# Side-chain replacements in an antibody Fv directed at an RnfH family protein

## The starting design

The starting design was an antibody Fv of 230 residues, modelled against an RnfH family protein from Gammaproteobacteria. All structures and binding effects described here were predicted by computation, and none is an experimental finding.

Target sequence: MERTQQVWVAFAVPEQQFLISVPFEEGMTAAQAVQASGLSNQVDLPEPLQLGIFGVKVETDAVVHAGDRVEVFT

Starting design: VH: EVKLVESGGGLVQPGGSLTLSCATSGFTFSIYYMYWVRQTPEKRLEWVAYITPYKNKTYYSDAVKGRFTISRDNAKNTLFLQMSRLKSEDTAVYYCARMTKGALAYWGQGTSVTVSS VL: DVVMTQTPLSLPVSLGDQASISCRSSQSIVDSNGNTLLHWYLQKPGQSPKLLIYKVSNRASGVPDRFSGSGSGTDFTLKISRVEAEDLGVYFCSQTNDDFQVTFGGGTKLEIK

Modelled complex:
């Protein structure tokens, strides 16, 4: 287990791609990764919010692990 | 559609207390920075407080620090402002707002607070 | 603390005129990422403020292209190329700093003659 463990948050629109690292914390959910990324302050996010981990849809309260990439689906 | 609806305003004496609520719908409330902004009788706009989506960290303008408490209930999609030791200078219309792309992109209709003896 | 100063305080115009509103910050508001979080709002009579322009020059959804924003550093301008009756109201500029604190200008009232 690496001490600099991170979770990535990804989102893409035609004009821009986002890939933001956030520090991993044990018990972190997919929604919390999005919260920690500050992505909502940078770009309009889709509603309803739909999340995935490595391309597979997950619930917003799904627990993430270090090295996971949380995606916001369009 | 994004909706923000403030309530709880009213007339209160100096030194009194009041709690404002902002009911939200039409967006994933838990991932947004949320603000209270007030408009004075002179029509000036002033930020009052904001709360972060991650870990619910709270921040206050100097004018209200120590007297007001912002909070959120993500399960109920509701933002709160607890106001205490109210002063005449706190008289304003209070708006709930959602930050998007660094701007306060969505505002409620406001709720009026009057502090008068 | 950043101070935002708007001029003029009141701007009477005829329908169809161009209008120009100035906003000046007391210090540079360019953040460490090169972003300038300078925004414009319109508050129509009896309504709450509504976002008009964000990040200097980007129109919010549904805002007509007769509205344009420009500027850099400390000096910013909102222009309305052809004023229409629905443009009546008070215009506010704002900045958002690195600590997510928001400060507003004092407002400019657009009045139709």
């Amino acid at each position: 287990m690496e001490r600099t463990q991170q979770v990535w948050v990804a989102f893409a629109v035609p004009e821009q791609q986002f890939l933001i690292s956030v520090p991993f914390e044990e018990g972190m959910t997919a929604a919390q990764a999005v919260q920690a990324s500050g992505l909502s302050n940078q770009v309009d996010l889709p509603e309803p919010l739909q999340l995935g981990i490595f391309g597979v849809k997950v619930e917003t309260d799904a627990v993430v692990h270090a090295g996971d990439r949380v995606e916001v689906f369009t | 559609e994004v909706k923000l609806v403030e309530s709880g305003g009213g007339l209160v004496q100096p030194g009194g207390s009041l709690t404002l609520s902002c009911a939200t719908s039409g967006f994933t409330f838990s991932i947004y920075y949320m603000y209270w902004v007030r408009q004075t009788p002179e029509k000036r706009l002033e930020w009052v407080a904001y709360i972060t989506p991650y870990k619910n960290k709270t921040y206050y303008s100097d004018a209200v620090k120590g007297r007001f408490t912002i909070s959120r209930d993500n399960a109920k999609n509701t933002l709160f402002l607890q106001m205490s030791r109210l002063k005449s200078e706190d008289t304003a219309v209070y708006y709930c707002a959602r930050m998007t792309k660094g701007a306060l992109a969505y505002w409620g209709q406001g709720t009026s607070v009057t502090v008068s003896s | 603390d950043v101070v935002m100063t708007q001029t003029p305080l009141s701007l009477p115009v005829s329908l169809g005129d161009q209008a120009s509103i100035s906003c000046r910050s007391s210090q540079s508001i360019v953040d460490s990422n090169g972003n300038t979080l300078l925004h414009w709002y319109l508050q129509k009579p009896g309504q709450s403020p509504k976002l008009l322009i964000y990040k200097v020059s980007n129109r919010a959804s549904g805002v007509p292209d007769r509205f344009s924003g420009s500027g850099s550093g400390t000096d910013f301008t909102l222009k309305i190329s052809r004023v229409e009756a629905e443009d009546l109201g008070v215009y506010f500029c704002s900045q958002t700093n690195d600590d997510f604190q928001v400060t507003f200008g004092g407002g400019t009232k657009l009045e139709i003659k």

Numbering is sequential along each chain. Binder residues are marked HC (heavy chain) or LC (light chain), and unmarked residues belong to the target.

The Fv sat on a helical patch and its flanking loops, held by the heavy chain. In CDR-H1, HC Thr28 hydrogen-bonded to Glu47, HC Ser30 to Gln35 and HC Ile31 to Ser40, while HC Tyr32 and HC Tyr33 rested on Ser40 and Asn41, respectively. In CDR-H2, HC Pro53 touched Gln35, HC Tyr54 covered Met28, Gln32, Gln35 and Ala36, and HC Lys55 formed a salt bridge with Glu25. In CDR-H3, HC Lys101 and HC Gly102 bonded backbone to backbone with Asn41, and the lysine also paired with Asp44.

## Trial 1: HC isoleucine 31 to valine and threonine 100 to arginine

The HC Val31/Arg100 variant behaved in the model as a severely compromised binder relative to the start. The valine exchanged Leu49 for Leu45 as a neighbor. HC Arg100 bridged to Asp44, which the threonine had only grazed, and so did HC Arg98, but HC Lys101 lost its hold on Asp44 and Val43. Three nearby positive side chains may have been competing for one carboxylate.

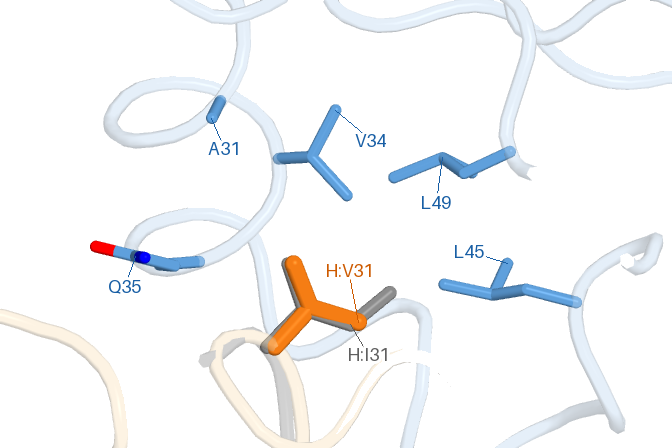
HC isoleucine 31 to valine near Gln35, Leu45 and Leu49, with the old side chain gray, the new one orange and target residues blue. Throughout, dashed lines are the polar contacts of just the one model drawn; a bond that most other predictions lack is treated as absent in the text.

## Trial 2: HC lysine 55 to arginine

With HC Arg55, predicted engagement with the target faded. Arginine kept the lysine's salt bridge with Glu25, and HC Tyr54 gained a hydrogen bond to the same glutamate, so the contacts did not explain the decline.

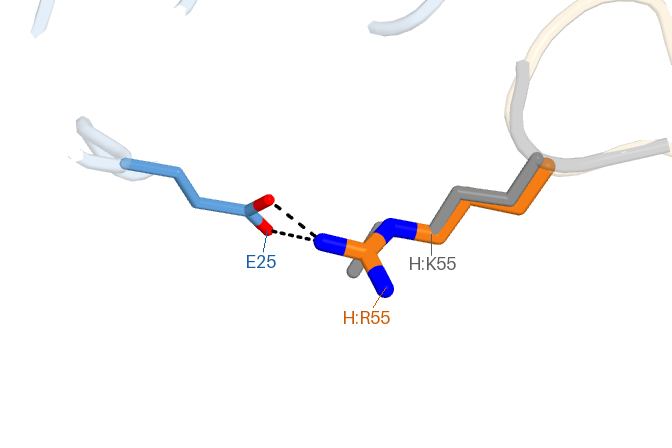
HC lysine 55 to arginine beside Glu25.

## Trial 3: HC threonine 28 to isoleucine, isoleucine 31 to valine and tyrosine 32 to alanine

With HC Ile28, Val31 and Ala32 in place, the binder was predicted to underperform the running best. HC Ile28 lay against Leu45, Glu47 and Leu49 without the threonine's hydrogen bonds to Glu47. HC Val31 lost Leu49, and HC Ala32 scarcely reached Ser40. Removing a hydroxyl and a ring probably cost more than the added nonpolar contact returned.

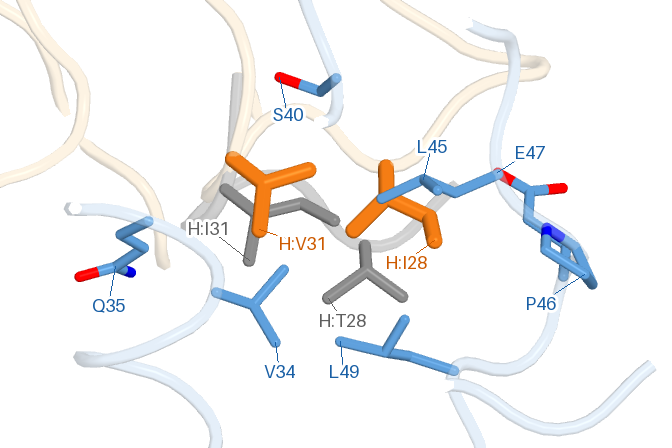
HC isoleucine 31 to valine and threonine 28 to isoleucine near Gln35, Ser40, Leu45, Glu47 and Leu49.

## Trial 4: HC glycine 102 to isoleucine and LC aspartate 98 to asparagine

HC Ile102 and LC Asn98 left the Fv a stronger predicted binder, and both were carried forward. The isoleucine retained the backbone bond to Asn41 and added side-chain contact with Asn41 and Gln42. HC Ile31 and HC Tyr32 also reached Leu45. LC position 98 stayed clear of the target, though removing a negative charge could matter near an acidic surface, and the two effects were not separated.

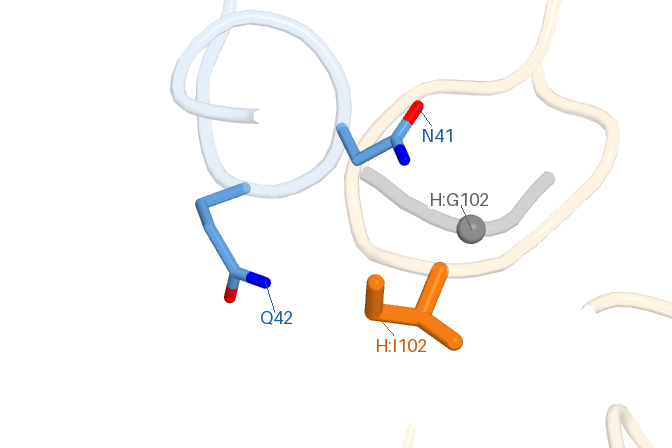
HC glycine 102 to isoleucine beside Asn41 and Gln42.

## Trial 5: HC tyrosine 33 to asparagine and isoleucine 102 to glycine

Following the change to HC Asn33 and Gly102, the complex showed greatly impaired predicted binding. The asparagine offered Asn41 a hydrogen bond in place of ring contact, the glycine kept only its backbone bond, and HC Met99 parted from Asn41. The likely cost was a looser enclosure of Asn41 and Gln42.

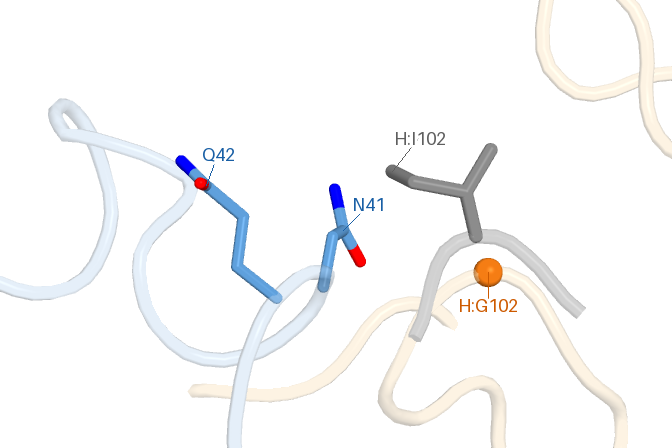
HC isoleucine 102 to glycine beside Asn41 and Gln42.

## Trial 6: HC tyrosine 33 to tryptophan and tyrosine 54 to proline

For HC Trp33 with Pro54, the computed outcome was strongly negative for binding. Tryptophan still lay against Asn41. Proline, however, touched only Gln35, giving up the tyrosine's coverage of Met28, Gln32 and Ala36 and its hydrogen bond to Glu25. Losing that broad aromatic surface was the more plausible cause.

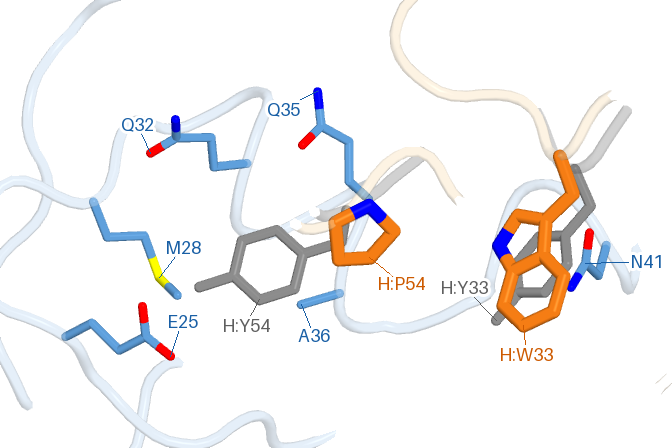
HC tyrosine 54 to proline and tyrosine 33 to tryptophan near Glu25, Met28, Gln32, Gln35, Ala36 and Asn41.

## Trial 7: HC lysine 101 to asparagine

The HC Asn101 variant behaved in the model as a binder about equivalent to the running best and was not kept. The salt bridge to Asp44 disappeared while the backbone bond to Asn41 survived, suggesting that this position contributed mainly through its main chain.

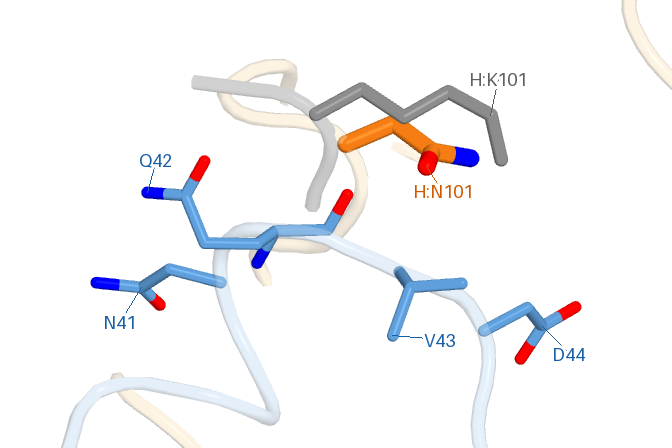
HC lysine 101 to asparagine near Asn41, Gln42, Val43 and Asp44.

## Trial 8: HC glycine 26 to aspartate, threonine 28 to alanine and tyrosine 32 to phenylalanine

With HC Asp26, Ala28 and Phe32, predicted engagement fell sharply. The alanine lost Glu47 and Leu49, and the phenylalanine stayed on Ser40 but had no hydroxyl for the Leu45 backbone. HC Arg98 swung from Asp44 to Glu47, and HC Tyr106 lost its hydrogen bond to Asp44. The missing hydroxyls probably loosened this loop, and the aspartate near Glu47 may have added repulsion.

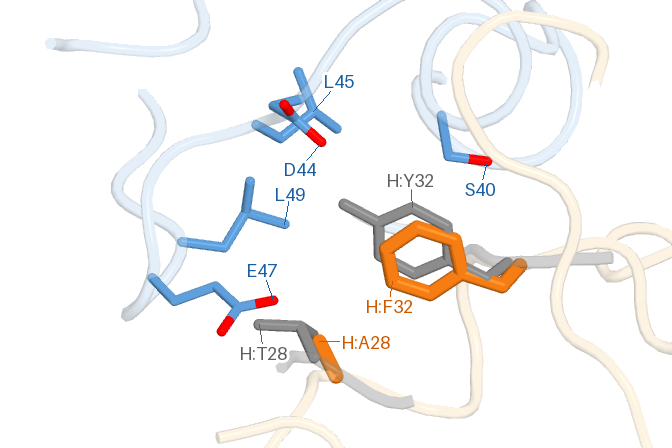
HC tyrosine 32 to phenylalanine and threonine 28 to alanine near Ser40, Leu45, Glu47 and Leu49.

## Trial 9: HC tyrosine 33 to tryptophan, lysine 101 to asparagine and isoleucine 102 to glycine

With HC Trp33, Asn101 and Gly102 in place, the binder was expected to underperform the running best. Tryptophan extended to Gly38 and the backbone bonds to Asn41 held, but CDR-H3 gave up the lysine's salt bridge and the isoleucine's contacts. Since HC Asn101 alone had been neutral, the missing isoleucine was a reasonable suspect.

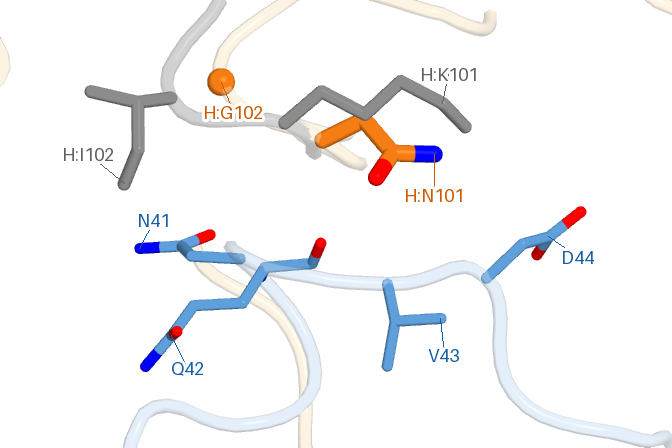
HC lysine 101 to asparagine and isoleucine 102 to glycine near Asn41, Gln42 and Asp44.

## Trial 10: HC phenylalanine 27 to histidine, proline 53 to arginine and tyrosine 54 to phenylalanine

HC His27, Arg53 and Phe54 left the Fv a far weaker predicted binder. The variant could not be placed reliably on the target, so its contacts were unknown. A long, charged arginine may have fitted poorly where the compact proline had met Gln35.

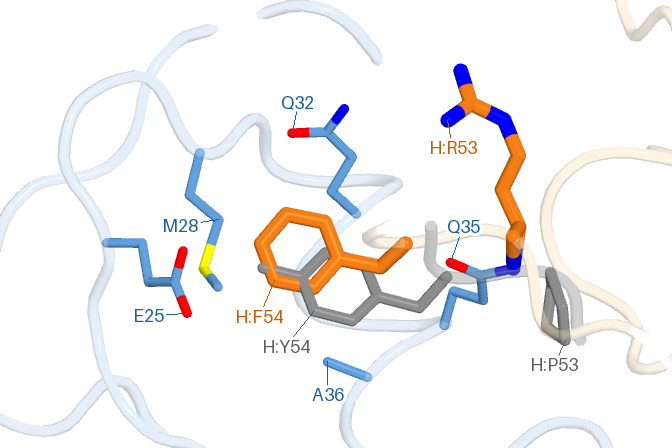
HC tyrosine 54 to phenylalanine and proline 53 to arginine near Glu25, Met28, Gln32, Gln35 and Ala36.

## Trial 11: HC phenylalanine 27 to asparagine

Following the change to HC Asn27, the complex showed impaired predicted binding. Whereas the phenylalanine had only brushed Glu47, the asparagine made a backbone hydrogen bond to it and touched Pro48, but HC Thr28 lost its own backbone bond to Glu47. The ring may have served mainly to support the shape of CDR-H1.

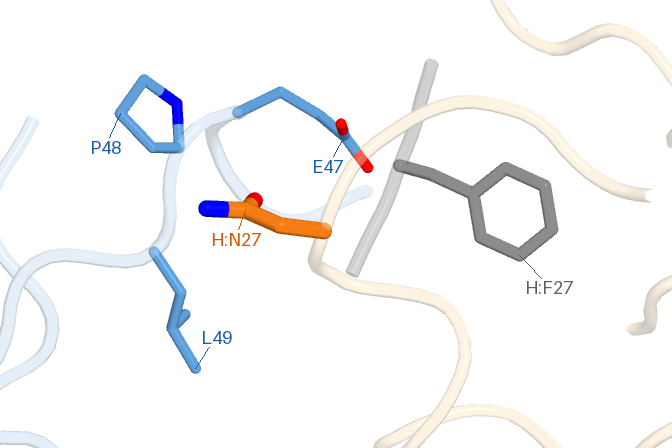
HC phenylalanine 27 to asparagine near Glu47, Pro48 and Leu49, with the old binder laid onto the new pose.

## Trial 12: HC proline 53 to arginine and lysine 55 to threonine

For HC Arg53 with Thr55, the computed outcome was strongly negative, and no dependable pose emerged. Threonine could not reproduce the lysine's salt bridge with Glu25. Both variants carrying HC Arg53 had lacked a clear pose, which implicated the loss of proline beside Gln35, although that replacement was not tested alone.

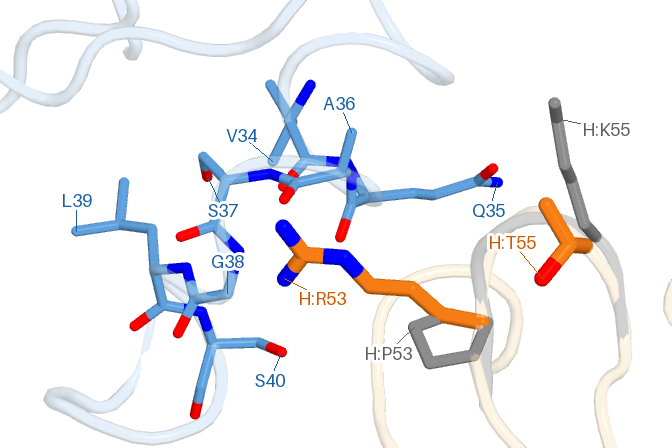
HC proline 53 to arginine and lysine 55 to threonine near Gln35, Ala36 and Gly38, with the variant laid onto the earlier design's pose.

## Trial 13: HC serine 30 to asparagine, tyrosine 32 to leucine and tyrosine 54 to phenylalanine

The HC Asn30/Leu32/Phe54 variant behaved in the model as a compromised binder. The asparagine preserved the backbone bond to Gln35. The leucine hardly met Ser40 and lost the bond to Leu45, while the phenylalanine covered the same patch as the tyrosine but could not bond to Glu25. Tyrosine's combination of ring and hydroxyl appeared useful at one or both sites.

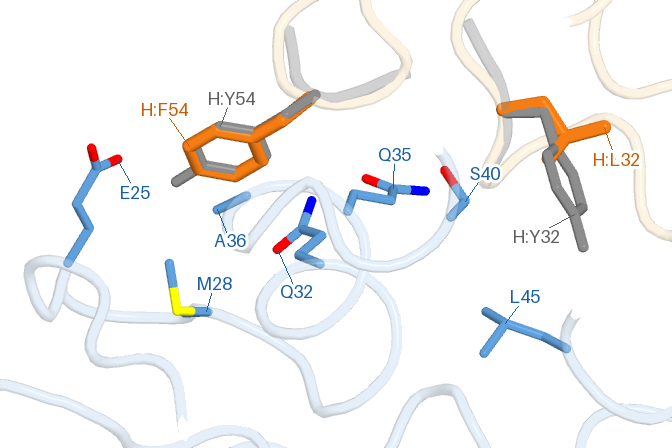
HC tyrosine 54 to phenylalanine and tyrosine 32 to leucine near Glu25, Met28, Gln35, Ser40 and Leu45.

## Trial 14: HC isoleucine 31 to valine

With HC Val31 alone, predicted engagement intensified, and the variant became the running best. Valine kept Gln35, Leu45 and the backbone bond to Ser40 but let go of Leu49. HC Tyr32 settled against Leu45, perhaps because the smaller neighbor allowed a closer fit. The earlier declines involving this valine therefore probably reflected its accompanying replacements or the different background.

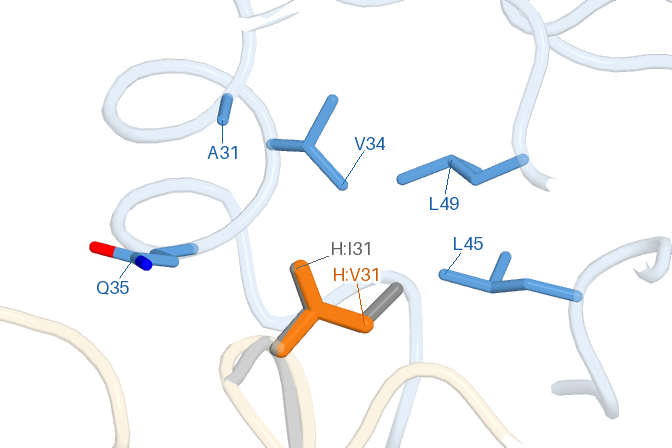
HC isoleucine 31 to valine near Gln35, Leu45 and Leu49.

## Trial 15: HC threonine 100 to arginine, HC lysine 101 to asparagine and LC asparagine 35 to aspartate

With HC Arg100, HC Asn101 and LC Asp35 in place, the binder was predicted to outperform the running best, and all three were kept. The arginine traded the threonine's bonds to the backbone of Ser40, Val43 and Asp44 for a salt bridge with Asp44. HC Asn101 gave up the lysine's bridge and extended its backbone bonding to Gln42, while LC Asp35 stayed off the target. Unlike in trial 1, the arginine had no adjacent lysine to compete with, which may explain the contrast.

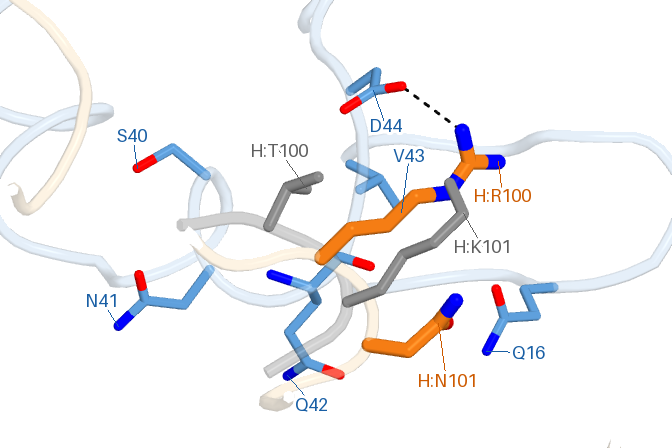
HC threonine 100 to arginine and lysine 101 to asparagine near Ser40, Asn41, Gln42 and Asp44.

## Trial 16: HC tyrosine 33 to aspartate

HC Asp33 left the Fv an about equally good predicted binder and was not kept. Aspartate lost the ring's contact with Gly38 but stayed against Asn41 and hydrogen-bonded to it, apparently an even exchange.

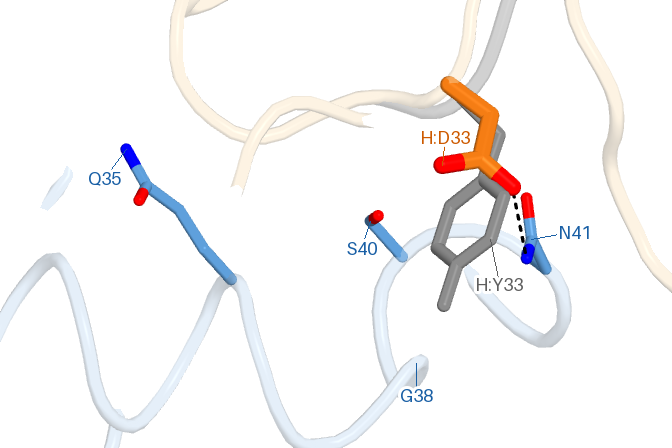
HC tyrosine 33 to aspartate near Gly38, Ser40 and Asn41.

## Trial 17: HC arginine 98 to histidine and isoleucine 102 to arginine

Following the change to HC His98 and Arg102, the complex showed greatly impaired predicted binding. The shorter, largely neutral histidine lost the salt bridge with Asp44. HC Arg102 touched Asn41 but lost the backbone bond to it and the contact with Gln42, and CDR-H1 parted from Leu45. Either replacement could have unsettled the interface.

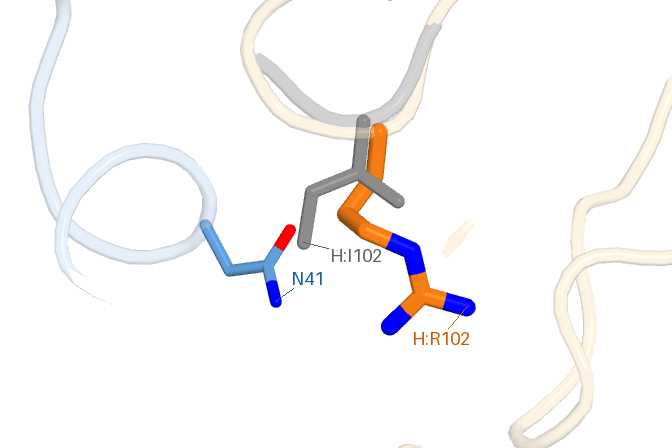
HC isoleucine 102 to arginine beside Asn41, with the old binder laid onto the new pose.

## Trial 18: LC asparagine 97 to alanine and phenylalanine 100 to glycine

For LC Ala97 with Gly100, the computed outcome was positive for binding, and both were kept. Neither new CDR-L3 residue held the target, and the phenylalanine had only skimmed Asn41. HC Val31 lost Leu45 and HC Tyr33 lost Gly38, so the contacts did not account for the gain.

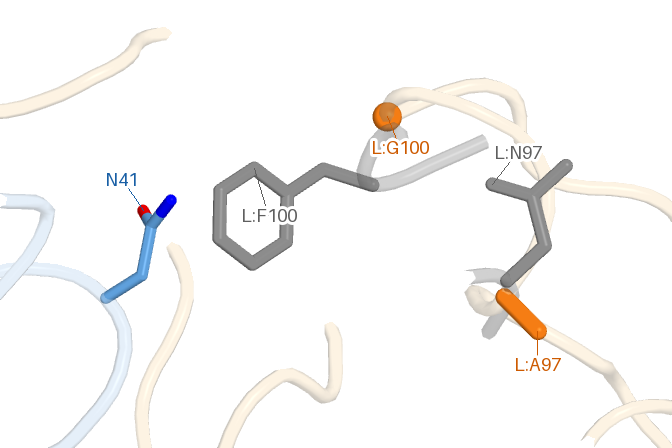
LC phenylalanine 100 to glycine and asparagine 97 to alanine, shown with Asn41.

## The final design

The trial 18 variant was the best overall, with a confidently modelled interface and far better predicted binding than the start. It carried HC Val31, Arg100, Asn101 and Ile102, together with LC Asp35, Ala97, Asn98 and Gly100.

Final design: VH: EVKLVESGGGLVQPGGSLTLSCATSGFTFSVYYMYWVRQTPEKRLEWVAYITPYKNKTYYSDAVKGRFTISRDNAKNTLFLQMSRLKSEDTAVYYCARMRNIALAYWGQGTSVTVSS VL: DVVMTQTPLSLPVSLGDQASISCRSSQSIVDSNGDTLLHWYLQKPGQSPKLLIYKVSNRASGVPDRFSGSGSGTDFTLKISRVEAEDLGVYFCSQTANDGQVTFGGGTKLEIK

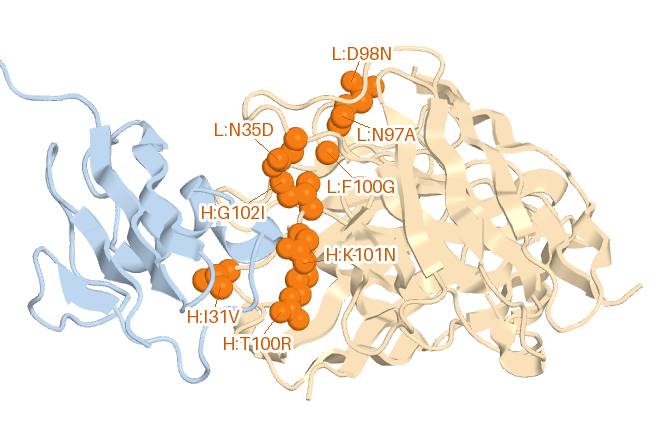
The whole final complex, with the target pale blue, the binder pale orange and side chains that differ from the start as orange spheres.

## What the target wants from a binder

The predictions favored a heavy-chain interface centered on Ser40 to Leu45. Asn41 and Gln42 were best met by backbone bonds from HC positions 101 and 102, with a branched nonpolar side chain at the latter. Asp44 paired with HC Arg98 and Arg100, helped by HC Tyr106, and the design did well with neutral HC Asn101 beside them. HC position 33 accepted either tyrosine or aspartate against Asn41.

On one flank, the favored residues were hydroxyl-bearing HC Thr28 for Glu47, compact HC Val31 near Gln35 and Leu49, and HC Tyr32 for Ser40 and Leu45, with HC Phe27 retained. On the other, they were HC Pro53 against Gln35, aromatic HC Tyr54 across Met28 and the adjoining helix, and HC Lys55 for Glu25.

The predictions argued against arginine at HC 53, 55 or 102, against crowding positive charges around Asp44, and against stripping hydroxyls or rings from HC 28, 32 and 54. Most of these preferences were inferred from combined replacements, and only HC Val31 was predicted to improve binding when tested alone.